Client: The site on this target, a DUF2190 family protein from Nostoc, is a strand whose backbone offers hydrogen bonds amid a mix of greasy, polar and acidic side chains. How does a 63-residue minibinder satisfy that backbone while fitting its surroundings?

The target sequence is: MAISYQAQSTVAGVQRAPGYLTVTTAGSIAAGAKSVFIYNAGTKNGIVLGANIVPGQGLSWETTGNDTIGAIAYDPTKDAAATATGTTFWISSLS

The starting binder is: SLPPQFHARLHEGRWTAKAVLQDEDGNEFEARERIKDGLLTAEVQERLEQQAERLMEEWRRRQ

A model of the two together, with the target as the first chain:
Amino acid sequence: MAISYQAQSTVAGVQRAPGYLTVTTAGSIAAGAKSVFIYNAGTKNGIVLGANIVPGQGLSWETTGNDTIGAIAYDPTKDAAATATGTTFWISSLS
Amino acid sequence: SLPPQFHARLHEGRWTAKAVLQDEDGNEFEARERIKDGLLTAEVQERLEQQAERLMEEWRRRQ
Repeated sequence: MAISYQAQSTVAGVQRAPGYLTVTTAGSIAAGAKSVFIYNAGTKNGIVLGANIVPGQGLSWETTGNDTIGAIAYDPTKDAAATATGTTFWISSLS
Repeated sequence: SLPPQFHARLHEGRWTAKAVLQDEDGNEFEARERIKDGLLTAEVQERLEQQAERLMEEWRRRQ
């Protein structure tokens, strides 16, 4: 992670600390999260789970009960055609 | 004009994907489908986007 940034919000008696990391390199969010958010904050396409994610597009995953999310692979350095791009993802998760 | 936003929710062992499309006036149009393993694939995204776009176009015709 090159840079991290965090913001918080509060909902009726439950505090969530929504923050995000600024990510410019390929990686994976480890399995076990209760929620995940990935946003393409840059100007080029990137990849999440093998799909193109265009600038301004957000993806989120949420679970209930004891369920958790599997691992999520991401790569802001290329698009699904393997063309080098170089975008920026904002990534947030809650365990 | 804004790209669609995609959400997947796992509830009671079932994954449901949702696309939310917003027009320039802030109206939201939403489509949903069951998906496997939280996989927001390009094909899932395309189907959901097309469904949300159809709802938007139908709504606009009735204005």

Consultant: It pairs its first strand with the target's: binder F6, A8 and L10 make backbone hydrogen bonds to target G58, S60, E62 and T64. Every structure here, and every gain, loss or tie, is computed rather than measured.

Client: Binder F6 rests against target Q57 and L59, and binder W15 against target W61. Would F6V with W15V change binding?

Consultant: Yes, it is predicted to be far weaker, and no reliable pose emerges. Valines probably cannot fill the space of the aromatic rings, though neither substitution can be blamed alone.

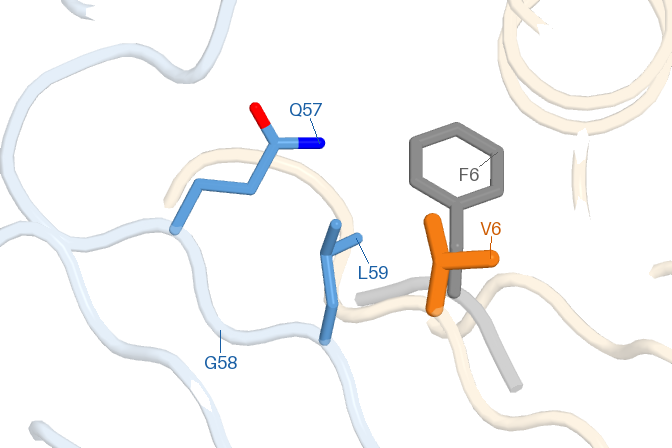
F6V beside target Q57, G58 and L59, with the old side chain gray, the new one orange and target residues blue. These views use one predicted model apiece and draw its polar contacts as dashes; the description keeps to bonds found in a majority of the models.

Client: Binder H7 hydrogen-bonds to target S60. Tell me if H7R compromises binding.

Consultant: Yes, severely, in the prediction. Arginine only grazes target S60 and E62. The lost hydrogen bond is the likely cost, and no salt bridge replaces it.

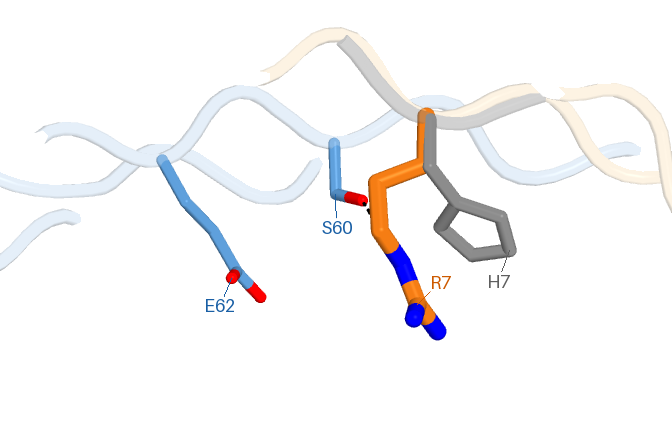
H7R beside target S60 and E62.

Client: Binder Q5 hydrogen-bonds to the backbone of target G56 and G58 and touches Q57, while binder A8 lies against target W61. Rank Q5M with A8V against the starting design.

Consultant: The starting design is expected to bind far more strongly. The mutant has no dependable pose. Methionine cannot make glutamine's hydrogen bonds, and valine may crowd the tryptophan; either could be responsible.

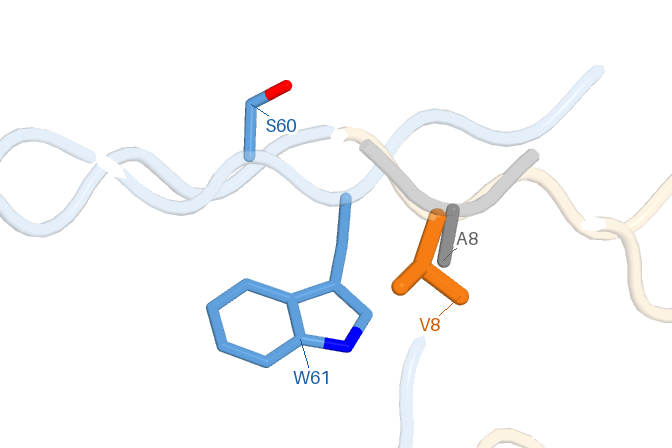
A8V beside target S60 and W61.

Client: Binder L10 sits against target T63 and D67. Is L10K deleterious?

Consultant: No, it is predicted to be advantageous, and it joins the best design so far. Lysine keeps leucine's contacts and adds a salt bridge to target D67. The gain need not come from charge, though: removing a large greasy group from polar surroundings may be what helps.

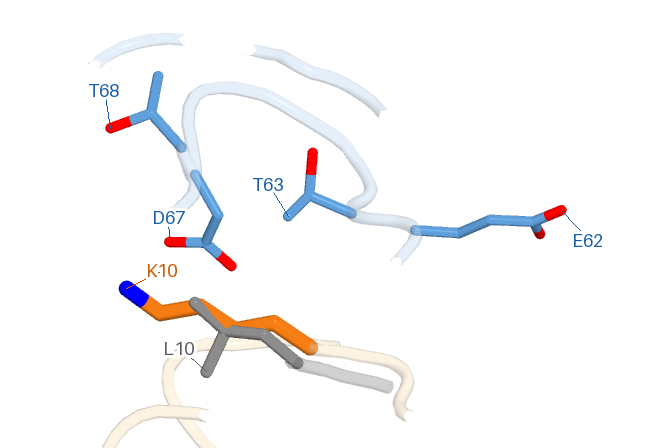
L10K beside target E62, T63, D67 and T68.

Client: In that design, binder Q5 touches target Y5 and Q57 besides bonding to G56 and G58, and binder F6 leans on target Q57. Would Q5D with F6M bind any differently?

Consultant: Yes, far more weakly, as modelled. Aspartate keeps the bond to target G58 but not G56, perhaps because it is shorter and lacks an amide donor. Methionine contacts target L59 instead of Q57, and binder P3 comes off target G56 and Q57. The two substitutions' effects cannot be separated.

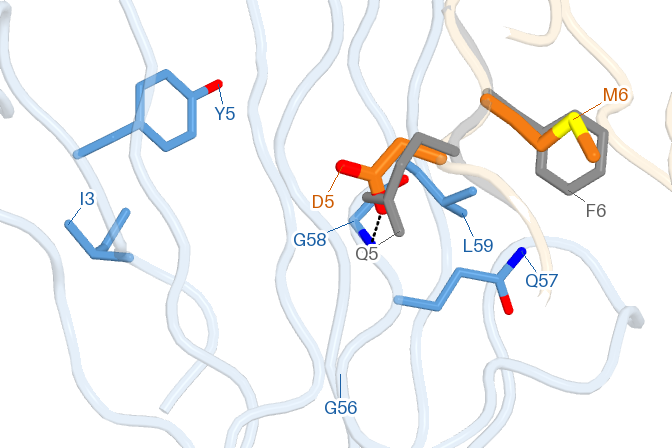
Q5D and F6M beside target Y5, G56, Q57, G58 and L59.

Client: Tell me if F6W alone, enlarging the ring next to target Q57, compromises binding.

Consultant: Yes, computed binding falls sharply. Yet tryptophan keeps the strand pairing and touches target Q57 and L59, and binder R9 gains contact with target E62. The contacts do not explain this loss.

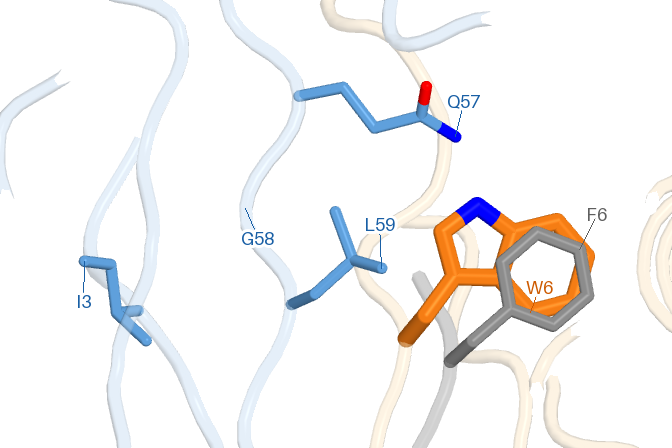
F6W beside target I3, Q57, G58 and L59.

Client: Binder H7 still bonds to target S60. Rank H7R, now alongside K10, against the best design so far.

Consultant: The histidine version is predicted to bind far more strongly. Arginine again only brushes target S60 and E62, suggesting that its long side chain is poorly placed to bond with the serine.

Client: Binder H11, on the first strand, hydrogen-bonds to target T64, while binder E49, on the helix, has no steady target contact. Rank H11V with E49R against the best design so far.

Consultant: The mutant appears stronger in the prediction, and both substitutions are carried forward. Valine scarcely meets target T64 and D67, and R49 makes no lasting contact. At target Q57, binder Q45 gains a hydrogen bond while binder P4 loses one. Valine's preference for strands may help, but neither substitution is isolated.

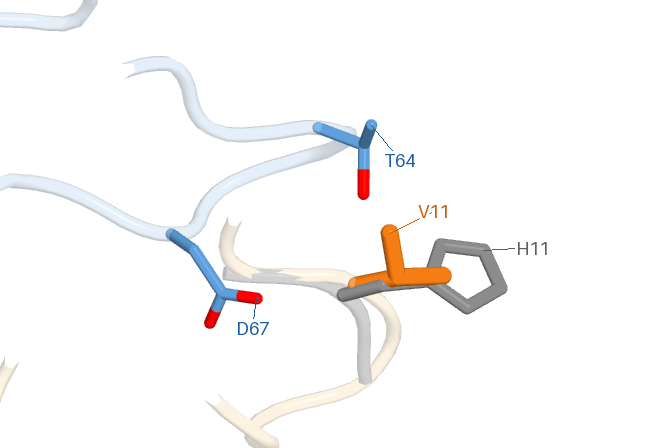
H11V beside target T64 and D67.

Client: Binder K10 has its salt bridge to target D67, and binder E12, in a loop, grazes target T64 and D67. Is K10E with E12Y deleterious?

Consultant: No, it is computed to be about neutral, and is not kept. Glutamate holds the strand pairing and adds a hydrogen bond to the backbone of target T64, but puts like charge near D67. Tyrosine only skims T64. Binder G13 loses its bond to target D67, and binder W15 its contact with target I69. The salt bridge seems dispensable, unless other changes compensate.

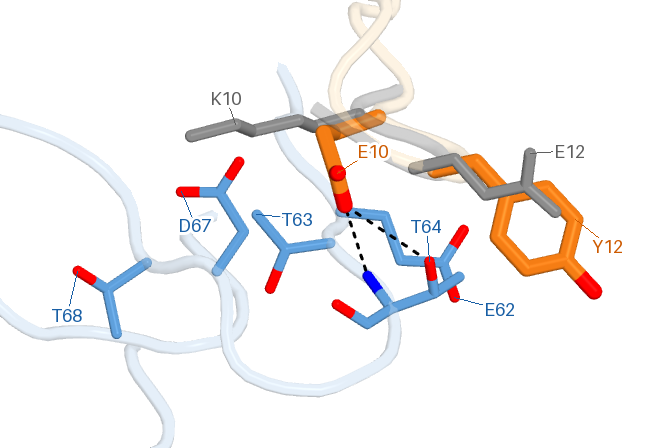
K10E and E12Y beside target E62, T63, T64 and D67.

Client: Binder A8 lies against target W61, and binder V11 hardly reaches target T64 and D67. Would A8D with V11L alter binding?

Consultant: Yes, it is expected to be much weaker, with no trustworthy pose. A charge pressed against the tryptophan is a plausible cause, though the leucine may contribute.

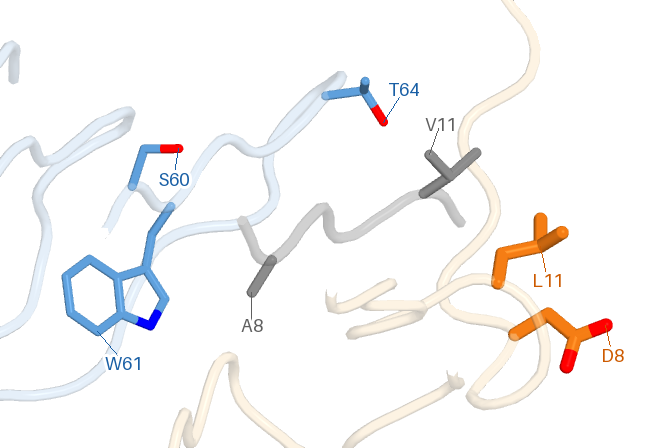
A8D and V11L laid onto the earlier design's pose, beside target S60, W61 and T64.

Client: Tell me if A8S alone, at that same contact with target W61, compromises binding.

Consultant: Yes, predicted binding drops steeply. Serine keeps the backbone bonds and the W61 contact, but the pose shifts: binder K10 loses its salt bridge, and binder A42 leaves target A51. Even one added hydroxyl seems too bulky or too polar here.

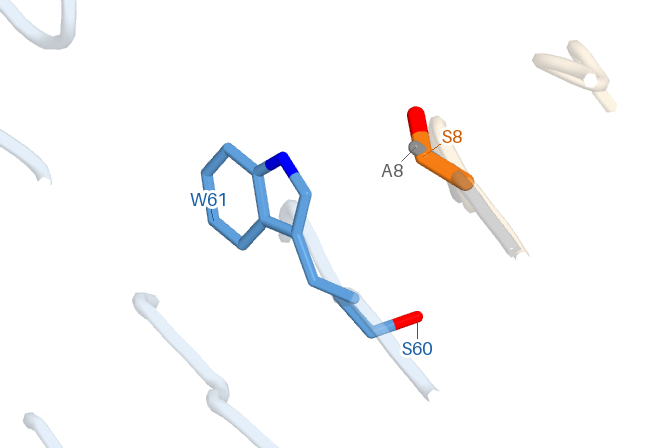
A8S beside target S60 and W61, with the old binder laid onto the new pose.

Client: Return to binder H7 and its bond to target S60. How does H7R rank against the present best design?

Consultant: The best design so far binds more strongly in the model. Arginine makes only glancing contact with S60, so the missing hydrogen bond is again the likely reason.

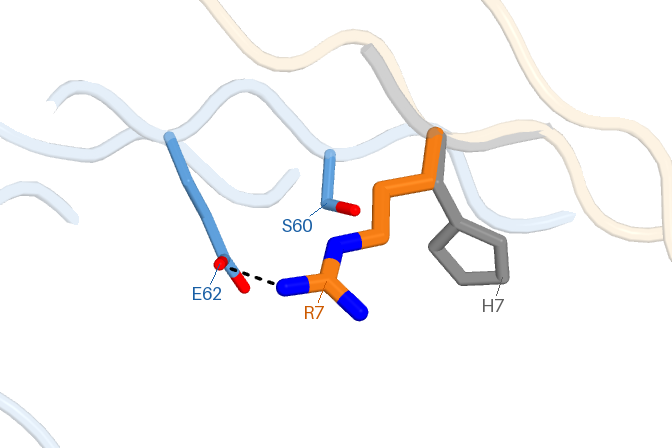
H7R beside target S60 and E62.

Client: Binder Q5 spans the backbone of target G56 and G58 and rests on Q57. Is Q5H deleterious?

Consultant: Yes, strongly so, by prediction. Histidine touches and bonds to target G58 but loses G56 and Q57. Glutamine's flexible amide can apparently reach both backbone sites, where a ring or a short acid reaches only one.

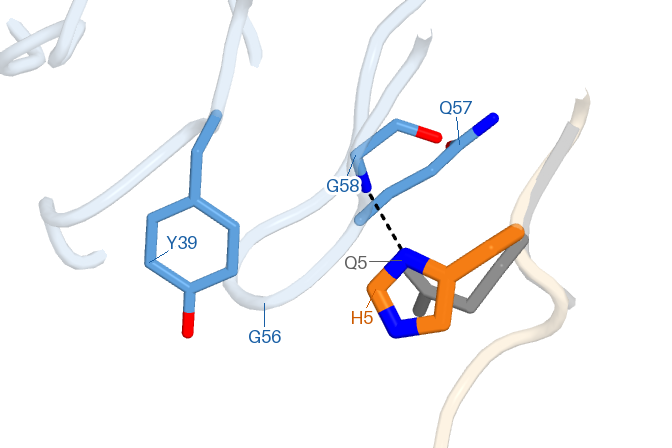
Q5H beside target Y39, G56, Q57 and G58.

Client: Binder F6 covers target Q57 and L59. Would F6S make a difference?

Consultant: Yes, modelled binding is far weaker, and the binder cannot be placed with confidence. A small polar side chain probably gives up the packing that supports this end of the paired strands.

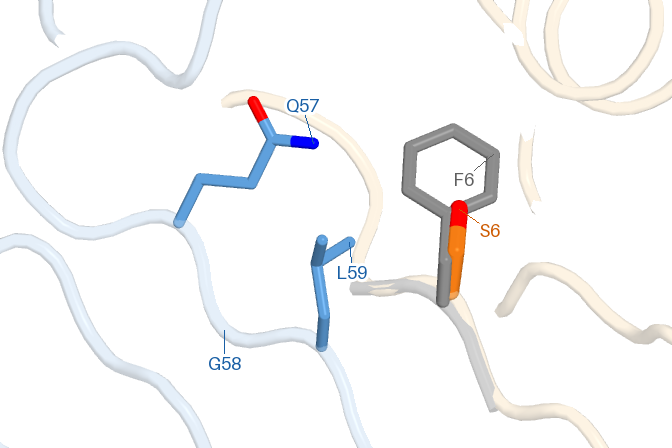
F6S laid onto the earlier design's pose, beside target Q57, G58 and L59.

Client: Binder A8 faces target W61, and binder T41, in a loop, just brushes target A51. Tell me if A8E with T41I compromises binding.

Consultant: Yes, the predicted loss is large, and no pose is convincing. Glutamate is larger and more polar than serine, which makes it the likelier culprit, but T41I is not tested alone.

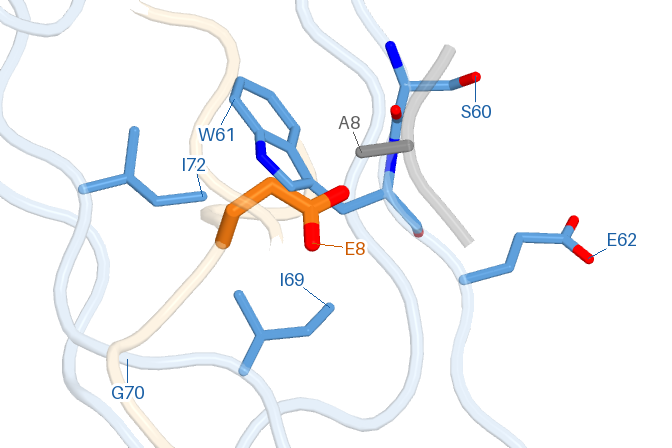
A8E laid onto the earlier design's pose, beside target S60, W61, E62 and I69.

Client: H7T puts a smaller polar residue where the binder's histidine bonds to target S60. Which version binds more strongly?

Consultant: The best design so far, according to the prediction. Threonine touches S60 without a hydrogen bond, and binder K10 loses a backbone bond to target T64. Contact alone seems not to replace histidine's bond.

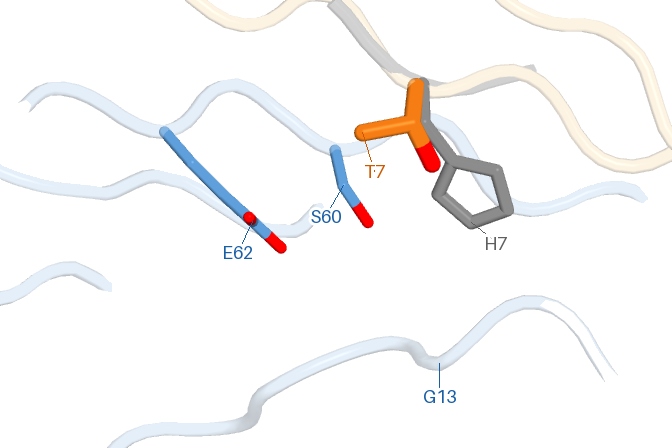
H7T beside target G13, S60 and E62, with the old binder laid onto the new pose.

Client: In a binder loop, G38 bonds through its backbone to target W61, and L40 nestles against target L59 and W61. Is G38E with L40Y deleterious?

Consultant: Yes, it is computed to be highly deleterious. Those contacts survive, glutamate adds packing with target W61 and I69 and a bond to the G70 backbone, and tyrosine bonds to the target's S60 backbone. But binder K10 loses its salt bridge, binder A42 its contact with target A51, and binder Q45 its bond to target Q57. A bulkier loop may gain locally while unsettling the rest.

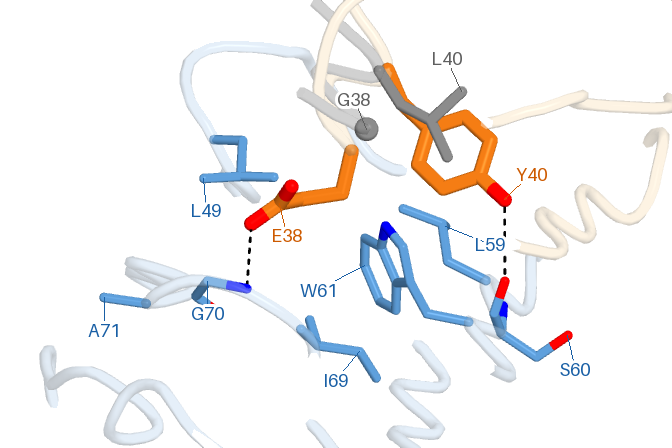
G38E and L40Y beside target L59, S60, W61, I69 and G70.

Client: Binder K10 touches target T63 and forms the salt bridge with D67. Would K10A bind any differently?

Consultant: Yes, more strongly, in the prediction, and it is kept. Alanine gives up the salt bridge but retains the backbone bonds and the contacts with target T63 and D67. Backbone pairing probably matters most here, and a small side chain may accommodate it at less cost.

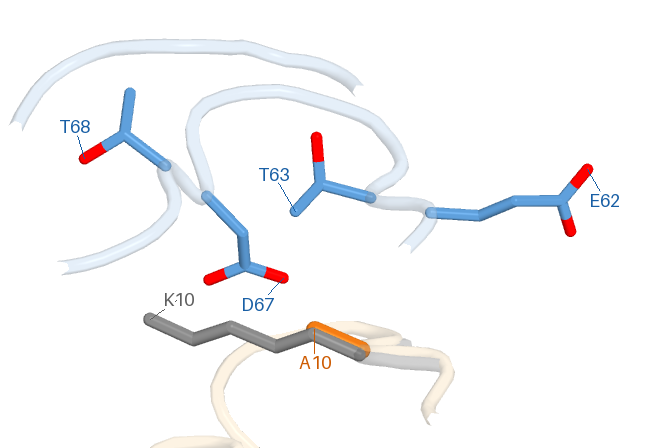
K10A beside target E62, T63, D67 and T68.

Client: Which design is best overall?

Consultant: The one carrying L10A, H11V and E49R, which is predicted to bind far better than the start.

Its sequence is: SLPPQFHARAVEGRWTAKAVLQDEDGNEFEARERIKDGLLTAEVQERLRQQAERLMEEWRRRQ

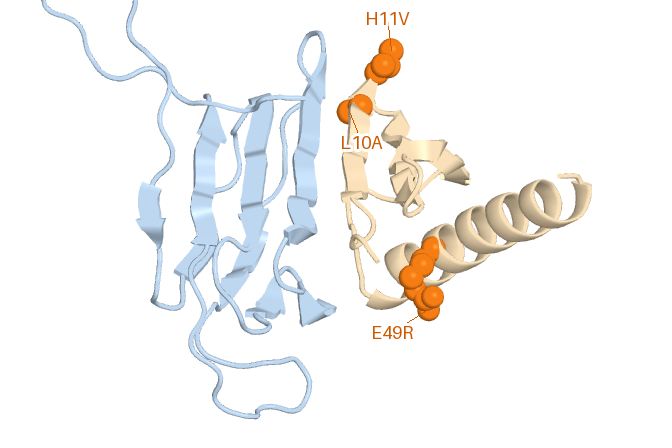
The whole final complex, with the target pale blue, the binder pale orange and side chains that differ from the start as orange spheres.

Client: So what does this target want from a binder?

Consultant: The predictions favor a strand paired with target G58 through T64 by binder positions 6, 8 and 10. Along it they favor glutamine at 5 to bond with the target's backbone, phenylalanine at 6 over target Q57 and L59, histidine at 7 for target S60, and alanine at 8 against target W61. Position 10 is more tolerant, with alanine the best of those tried. Binder W15 and L40 add hydrophobic packing around target W61, although neither is varied alone, and binder V11 and R49 are supported only as a pair.

The predictions argue against bulk or polarity at 8, a larger ring or no ring at 6, losing the hydrogen bonds at 5 and 7, and enlarging 38 and 40 together. They also caution against chasing extra contacts or a salt bridge at the expense of the strand's fit.